Biochemist: Which surface of the target does the binder cover?

Structural biologist: A largely helical one, on an ArsR/SmtB family transcription factor from Thiolapillus sp., mixing charged and polar side chains with hydrophobic patches. The binder is a nanobody. Every structure and outcome here is a computed prediction, with no assay behind it.

Biochemist: The target sequence is: MRDEHACVYYSINLTNNRADVEVRMSVGNFKKALFAQFARVAKALSNGHRLELLEFLVQSERSVDALAKLSGLSVANTSQHLQQLRQAGLVRSRKEGQKVIYRISGNDVPPLLNAVREVAERHLADVQQLIQSYLTVKDNLEPLPAEELL

The starting nanobody is: QVQLVESGGGSVQAGGSLRLSCVASGDISSIKQFGWFRQAPGKEREGVAALITGGGSTYYADSVKGRFTVSLDNAKNTVYLQMNSLKPEDTALYYCAARDLILSLYSMKRFAAYWGQGTQVTVSA

This is the structural model for those sequences.
Amino acid sequence: MRDEHACVYYSINLTNNRADVEVRMSVGNFKKALFAQFARVAKALSNGHRLELLEFLVQSERSVDALAKLSGLSVANTSQHLQQLRQAGLVRSRKEGQKVIYRISGNDVPPLLNAVREVAERHLADVQQLIQSYLTVKDNLEPLPAEELL
Amino acid sequence: QVQLVESGGGSVQAGGSLRLSCVASGDISSIKQFGWFRQAPGKEREGVAALITGGGSTYYADSVKGRFTVSLDNAKNTVYLQMNSLKPEDTALYYCAARDLILSLYSMKRFAAYWGQGTQVTVSA
């Protein structure tokens, strides 16, 4: 509404000083609360397991058991990570019979994950080498035998 | 093995539209990501758009956001790039790429497993 005018309002409304102080404090409190909510989302992303769970969910919705198998984590540990992602608004869940099915919360989650991926790939020194090493194994490229390296 | 064949390129005046197609064939069940790339004369190949299979999520280079749309027809195993509001700077050889891993467009340029031969798009002023 009038974010940049808190100080200006202060000088103009000396006769209604209490209301002006409350407006300025309210604006300042909203900004801090807003950034605390941004931080909740960022904190959920600050874990490699949770990033990997998001990548699986970008590909398709999945049960907790399927995510545990894909990630190599226990069902309990997977569920704890998924709860943190849900509390941050990054995933949603529903019951389907006895299963709990997770999915991304919206179409804005994949671009967010891609932005994290790209920043890491461009700016973290070892990430390109890690990608190369991973793809070498995945593509069944054989390392050179030791005798060929002579 | 996966083969990618692009088509739909051509010449168009600025402001016009084209739709590129990329037909994927072969052992395509493992593909997790398709990408469109382009290379203008004298420039490096750059990422244009990507699509993640299954969920259908997409992302774009800033230079084409709002003008280009990537989509997948699973029944035809065909990836499309709808290009609207074309500009002379969109003139390039356009390539389809695929990978069985989700990467950024930055890394997919280096690490894509499969590439098509490209289709030329020419946009005249």
């Amino acid at each position: 509404m009038r974010d940049e005018h808190a100080c200006v309002y202060y000088s103009i409304n000396l006769t209604n000083n209490r209301a002006d102080v409350e407006v300025r404090m309210s604006v300042g409190n909203f900004k801090k609360a807003l950034f605390a909510q941004f931080a909740r989302v960022a904190k959920a992303l600050s874990n490699g397991h949770r990033l990997e769970l998001l990548e699986f969910l970008v590909q398709s919705e999945r049960s907790v058991d399927a995510l545990a198998k894909l990630s190599g984590l226990s069902v309990a540990n997977t569920s704890q990570h998924l709860q943190q992602l849900r509390q941050a608004g990054l995933v949603r869940s529903r019951k389907e019979g006895q299963k709990v099915i997770y999915r991304i919360s919206g179409n804005d989650v994949p671009p967010l994950l891609n932005a994290v991926r790209e920043v890491a790939e461009r700016h973290l020194a070892d990430v390109q080498q890690l990608i190369q090493s991973y793809l070498t194994v995945k593509d069944n490229l054989e390392p050179l035998p030791a005798e060929e390296l002579l | 093995q996966v083969q990618l064949v692009e088509s739909g390129g051509g010449s168009v005046q600025a402001g016009g539209s084209l739709r590129l197609s990329c037909v994927a064939s072969g052992d395509i069940s493992s593909i997790k990501q398709f990408g469109w790339f382009r290379q203008a004369p004298g420039k490096e190949r750059e990422g244009v758009a990507a699509l993640i299979t299954g969920g259908g999520s997409t992302y774009y280079a800033d230079s084409v956001k709002g003008r280009f749309t990537v989509s997948l027809d699973n029944a035809k195993n065909t990836v499309y790039l709808q290009m609207n509001s074309l500009k002379p700077e969109d003139t390039a050889l356009y390539y389809c790429a695929a990978r069985d891993l989700i990467l950024s467009l930055y890394s997919m340029k280096r690490f894509a497993a499969y590439w098509g031969q490209g289709t030329q798009v020419t946009v005249s002023a």

Numbering runs sequentially along each chain, not by an antibody scheme. Edits are always in the nanobody, and each mutant is compared with the baseline, the best design so far. Would Gly54Ala/Ser57Ile make it better?

Structural biologist: Probably, yes. Both positions are in CDR2. Gly54 only grazes the target's Gln59, whereas alanine packs against it. Ile57 keeps serine's contact with target Pro110 and also reaches Val58. The added carbon plausibly covers this hydrophobic patch better, although the binder's Ile102 loses its packing on target Glu55 and Gln59. Both edits enter the baseline.

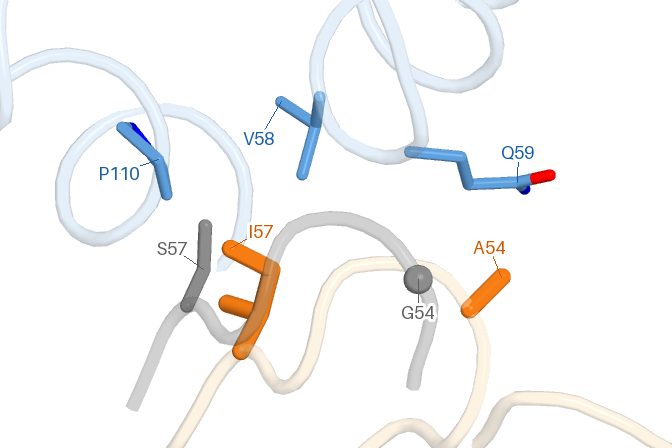
Gly54Ala and Ser57Ile beside Val58, Gln59 and Pro110, with old side chains gray, new ones orange and target residues blue. Here and below, any dashes link polar atoms that lie close in one sampled model; the text goes by what most predictions agree on, which may be fewer bonds.

Biochemist: Suppose I claim that Ile28Thr/Gly55Ser/Ile102Pro/Lys109Gln binds about as well as the baseline. True or false?

Structural biologist: False; it is predicted to bind far worse, with no reliable pose. Ile28 in CDR1 and Lys109 in CDR3 have no consistent target contact. Gly55 brushes target Gln59, and Ile102, in CDR3, brushes Glu55, Gln59 and Arg117. Such light contacts explain little, though removing glycine or adding proline could reshape a loop.

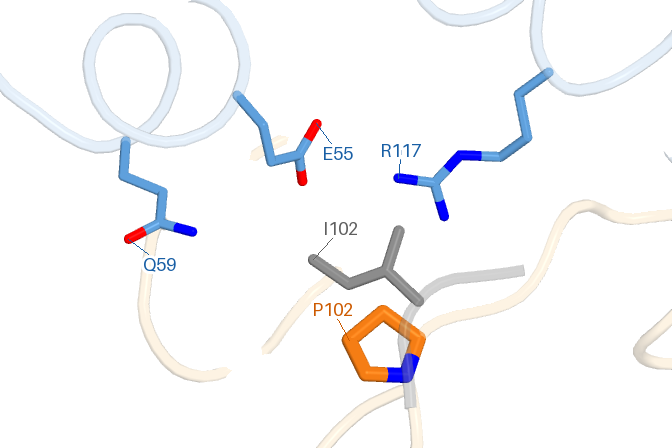
Ile102Pro near target Glu55, Gln59 and Arg117.

Biochemist: Where does Asp100Trp/Ser104Asn belong: stronger binder, weaker binder or no change?

Structural biologist: Much weaker, by prediction, and it finds no convincing placement. In the baseline's CDR3, Asp100 forms a salt bridge with target Lys138, which tryptophan cannot do. Ser104 sits against target Arg117 and Glu118 and hydrogen-bonds to Glu121 through both backbone and side chain. Asparagine may be too large there, but either edit could be responsible.

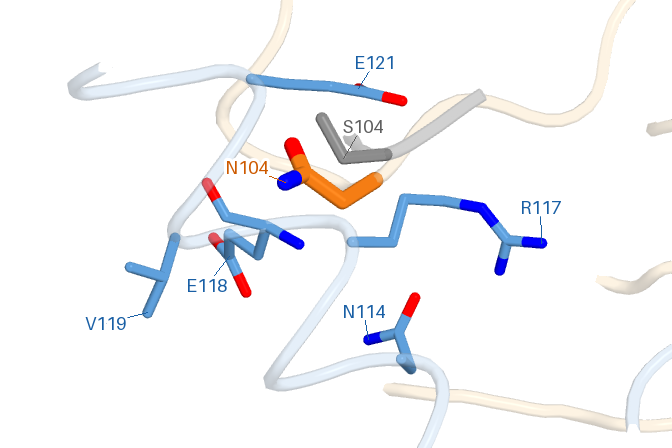
Ser104Asn, overlaid on the baseline pose, near target Arg117, Glu118 and Glu121.

Biochemist: Is binding lost with Tyr59Phe/Ser104Arg/Tyr106Asn/Phe111Leu?

Structural biologist: Yes, predicted binding falls sharply, leaving no trustworthy pose. Tyr59 in CDR2 normally rests on target Asn114. In CDR3, Tyr106 lies on target Glu121 and Arg122, and Phe111 covers Ile131, Gln132 and Leu135. The mutant removes both CDR3 rings and puts a long arginine in Ser104's place, so lost packing and crowding are both plausible.

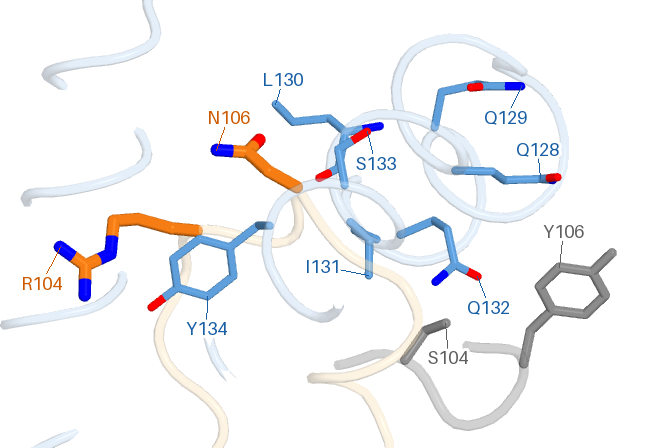
Ser104Arg and Tyr106Asn, overlaid on the baseline pose, with target residues Gln128 through Tyr134.

Biochemist: Would you class Gly55Ser/Ile102Tyr as affinity-enhancing, affinity-reducing or neutral?

Structural biologist: Strongly affinity-reducing in the model, with no dependable complex. Both original residues lie just within reach of target Gln59. Perhaps the larger replacements lack room, or CDR2 needs glycine's backbone freedom. The contacts don't settle it.

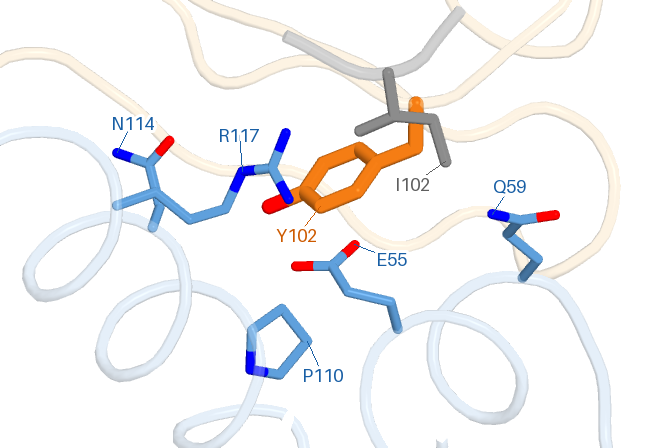
Ile102Tyr with target Glu55, Gln59, Asn114 and Arg117.

Biochemist: Is Asp100Asn/Leu103Ala/Ser104Thr/Tyr106Val harmful or helpful?

Structural biologist: Very harmful, apparently; no clear binding pose emerges. Asn100 lacks the charge that pairs with target Lys138, and Ala103 is much shorter than the leucine resting on target Ile131. Thr104 keeps a hydroxyl but adds a methyl near target Glu121, while Val106 gives up the ring lying on Glu121 and Arg122. Individually modest changes may add up across CDR3.

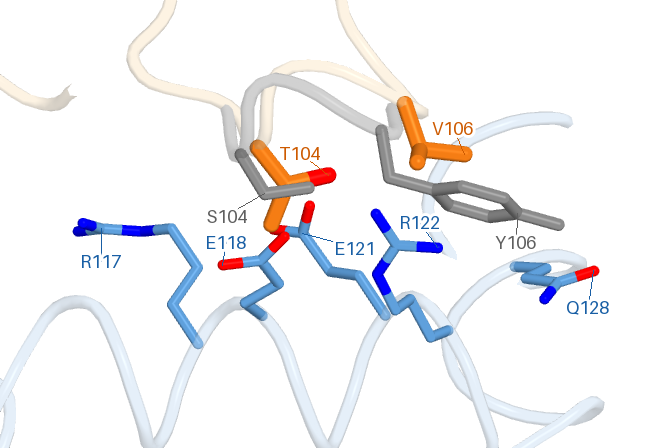
Ser104Thr and Tyr106Val, overlaid on the baseline pose, near target Glu118, Glu121 and Arg122.

Biochemist: Would Ala54Val/Arg99Lys improve the binder?

Structural biologist: Probably not; it looks far worse, and the model cannot place it with confidence. Ala54 packs on target Gln59, while Arg99 in CDR3 lies against target Leu135 and forms a salt bridge with Asp139. Lysine keeps the charge, so charge loss is no explanation. Valine branches right beside the backbone and might fit awkwardly, but that is a guess.

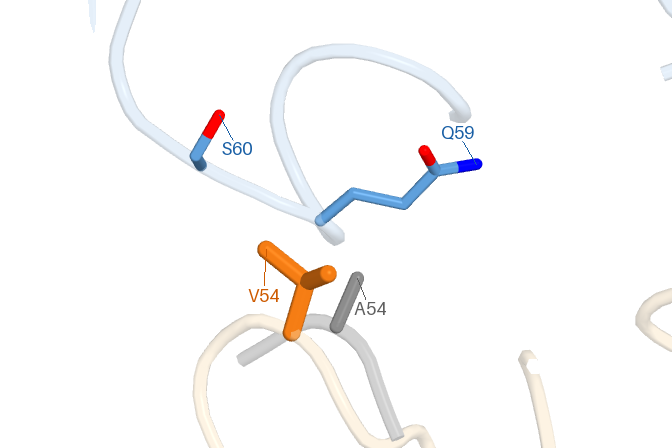
Ala54Val beside target Gln59 and Ser60.

Biochemist: True or false: Ala54Gly/Gly55Ser/Ile57Ser/Ile102Arg and the baseline bind about equally?

Structural biologist: False; the mutant is expected to bind much worse and has no credible pose. It reverts the CDR2 residues that pack on target Val58, Gln59 and Pro110, and introduces a positive charge near Arg117. Gly55Ser again accompanies a change at the binder's position 102, so their effects remain entangled.

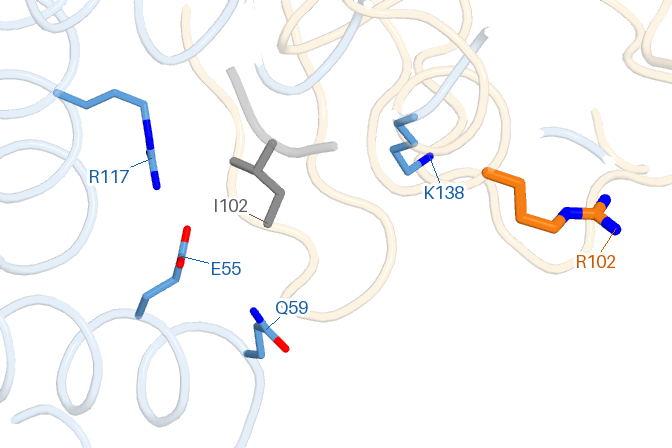
Ile102Arg, overlaid on the baseline pose, with target Glu55, Gln59 and Arg117.

Biochemist: Stronger, weaker or no change for Ala54Leu/Ile57Phe?

Structural biologist: Essentially no change is predicted. Leu54 packs on target Gln59 as alanine does. Phe57 keeps target Val58 and Pro110 and extends to the target's Ile104, while the binder's Ile102 regains packing on Gln59. This patch seems to accept larger hydrophobic residues without rewarding them, so bulk alone is unlikely to explain the Val54 mutant. The baseline keeps Ala54 and Ile57.

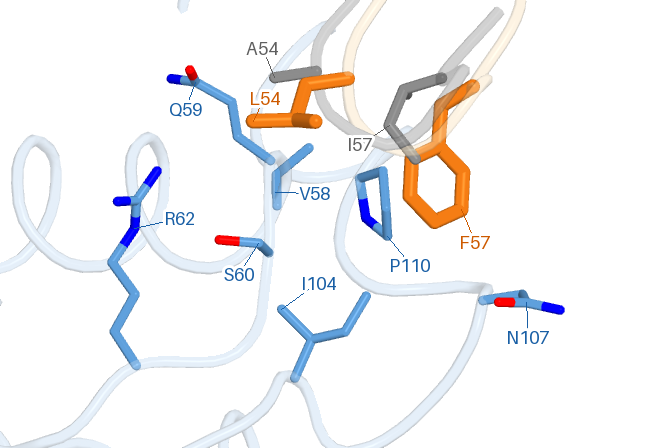
Ala54Leu and Ile57Phe with target Val58, Gln59, Ile104 and Pro110.

Biochemist: Does Gly55Lys/Ile57Lys/Tyr59Asp/Leu103Phe cost us binding?

Structural biologist: Yes, a great deal in the prediction, and the pose becomes uncertain. Charged residues arrive where CDR2 meets target Val58, Gln59, Pro110 and Asn114, and burying charges against a partly hydrophobic surface is usually costly. A rigid ring also replaces the leucine on target Ile131. This mutant can't separate those effects.

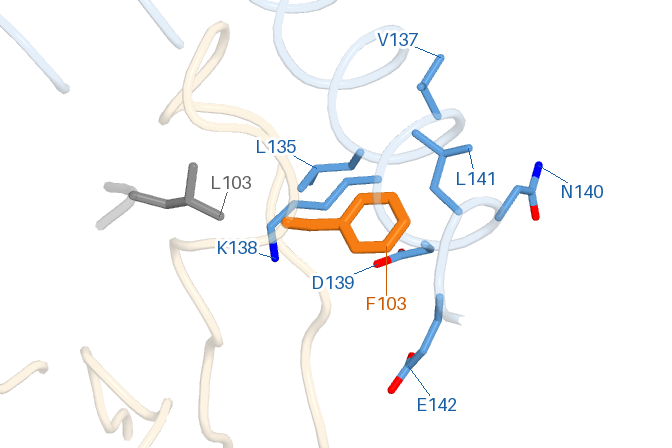
Leu103Phe, overlaid on the baseline pose, with target Leu135, Lys138 and Asp139.

Biochemist: Is Asp100Asn/Arg110His affinity-enhancing, affinity-reducing or neutral?

Structural biologist: Its computed affinity is greatly reduced, with no well-defined pose. Arg110 in CDR3 makes only glancing contact with target Gln128, whereas Asp100 has the salt bridge to Lys138. Losing that charge pair is the more tempting explanation, and it fits the other Asp100 mutants, but the position never changes alone.

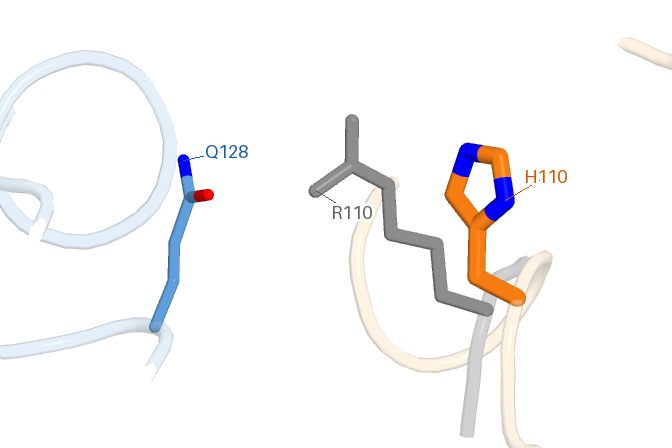
Arg110His, overlaid on the baseline pose, near target Gln128.

Biochemist: Does Ile52Leu/Arg99Ile/Tyr106Phe/Ser107Ala hurt or help?

Structural biologist: It helps, according to the prediction. Leu52 in CDR2 now brushes target Val58, where isoleucine has no steady contact. Ile99 still packs on target Leu135 but gives up the salt bridge to Asp139. Phe106 keeps target Glu121 and Arg122 and adds Glu118, and Ala107 trades serine's hydrogen bond to Glu121 for packing.

The pose shifts too. Asp100 gains packing on target Lys138, and Ile102 on Glu55 and Gln59, while Ser104 loses its packing on Arg117. My inference is that close nonpolar contact, including against the carbon stems of charged side chains, outweighs the lost polar bonds. No single edit can take the credit, and all four join the baseline.

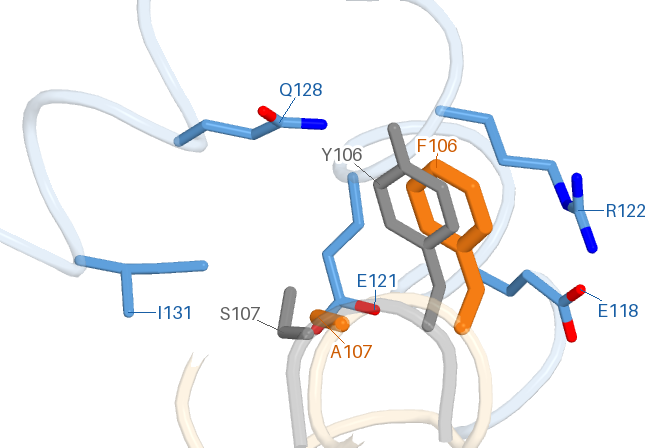
Tyr106Phe and Ser107Ala with target Glu118, Glu121 and Arg122.

Biochemist: Would Ala113Ser make the binder better?

Structural biologist: Probably, yes. Ala113 in CDR3 has no persistent target contact, and serine just skims target Leu135. That hardly explains the gain; the hydroxyl might instead influence the loop's shape. As the only edit it does get the credit, and it is carried forward.

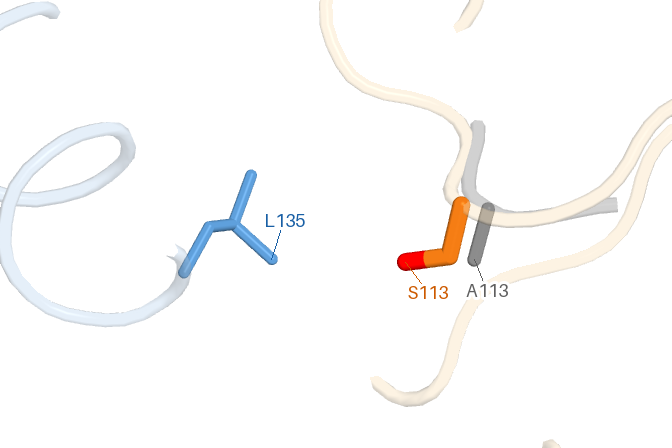
Ala113Ser near target Leu135.

Biochemist: Say I claim that Tyr59Gln/Ile102Asp binds about as well as this baseline. True or false?

Structural biologist: False; modelled binding is far worse, and no pose is reliable. Tyr59 by now packs on target Pro110 and Asn114, and glutamine lacks its broad ring. Ile102 packs on target Glu55, with its backbone hydrogen-bonded to Arg117. Aspartate would put a negative charge beside that glutamate. Either change could do the damage.

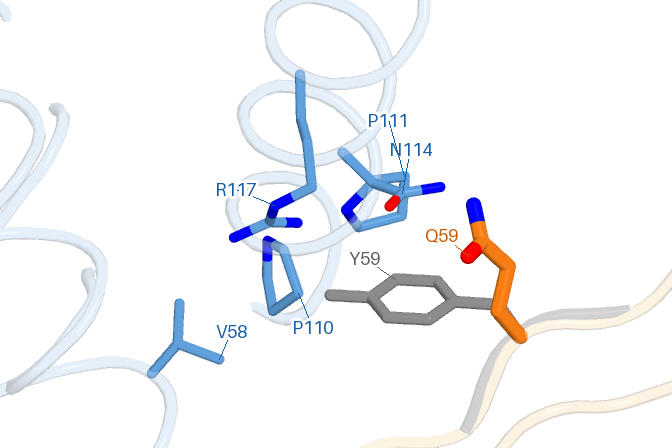
Tyr59Gln, overlaid on the baseline pose, near target Pro110, Pro111 and Asn114.

Biochemist: And Leu103Phe by itself: stronger, weaker or no change?

Structural biologist: A much weaker binder is predicted. Leucine packs on target Ile131, but phenylalanine keeps no stable target contact. The pose moves, and the binder's Phe111 loses its packing on target Gln128. Hydrophobicity alone seems insufficient here; the site probably needs leucine's size and shape.

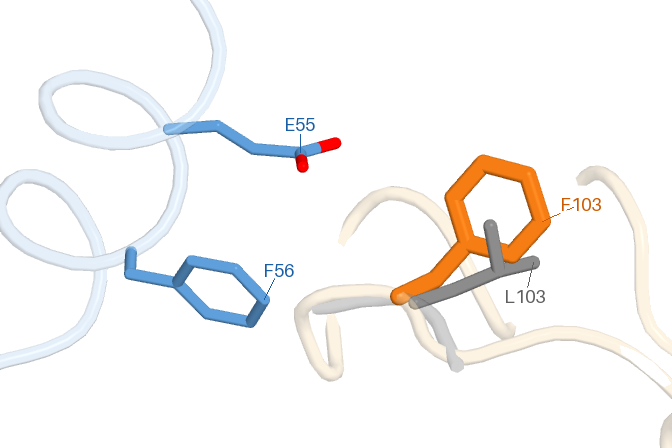
Leu103Phe, with the baseline binder overlaid on the mutant's pose, near target Glu55 and Phe56.

Biochemist: Which design comes out best overall?

Structural biologist: The one carrying Ile52Leu/Gly54Ala/Ser57Ile/Arg99Ile/Tyr106Phe/Ser107Ala/Ala113Ser. It is predicted to bind far better than the start, with a confidently modelled interface.

Its sequence is: QVQLVESGGGSVQAGGSLRLSCVASGDISSIKQFGWFRQAPGKEREGVAALLTAGGITYYADSVKGRFTVSLDNAKNTVYLQMNSLKPEDTALYYCAAIDLILSLFAMKRFASYWGQGTQVTVSA

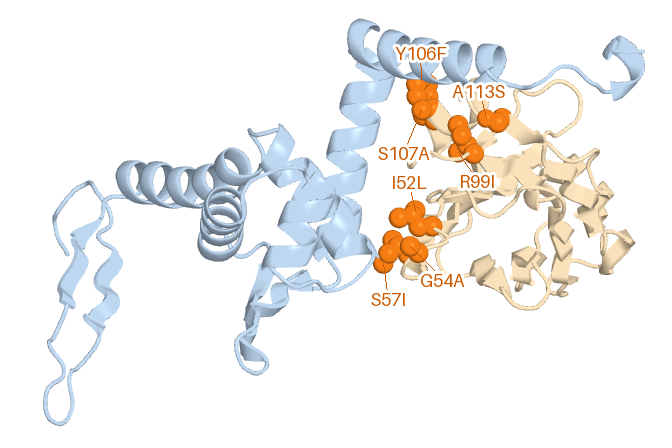
The whole final complex, with the target pale blue, the binder pale orange and side chains that differ from the start as orange spheres.

Biochemist: So what does this target want from a binder?

Structural biologist: The predictions favor nonpolar packing around a few polar anchors. In CDR2, that means Ala54 on target Gln59, Ile57 on Val58 and Pro110, and the Tyr59 ring on Pro110 and Asn114. Larger hydrophobic residues at 54 and 57 bring no evident benefit.

CDR3 carries most of the interface. Asp100 pairs with target Lys138 and hydrogen-bonds to Tyr134, the small Ser104 bonds to Glu121, and Arg110 bonds to Gln128. Around them, Leu101 packs on target Tyr134, Ile102 on Glu55, and Leu103 on Ile131. Phe106 and Ala107 cover the target helix around Glu121, and Phe111 spans Gln128 to Leu135. Serine is favored over alanine at 113, while the binder's salt bridge to target Asp139 appears dispensable.

The clearest thing to avoid is phenylalanine at 103. The predictions also argue against replacing Gly55, Asp100, Ile102 or Ser104, adding charge to the CDR2 contact patch, or removing the rings at 59, 106 and 111, though those warnings all come from combined edits.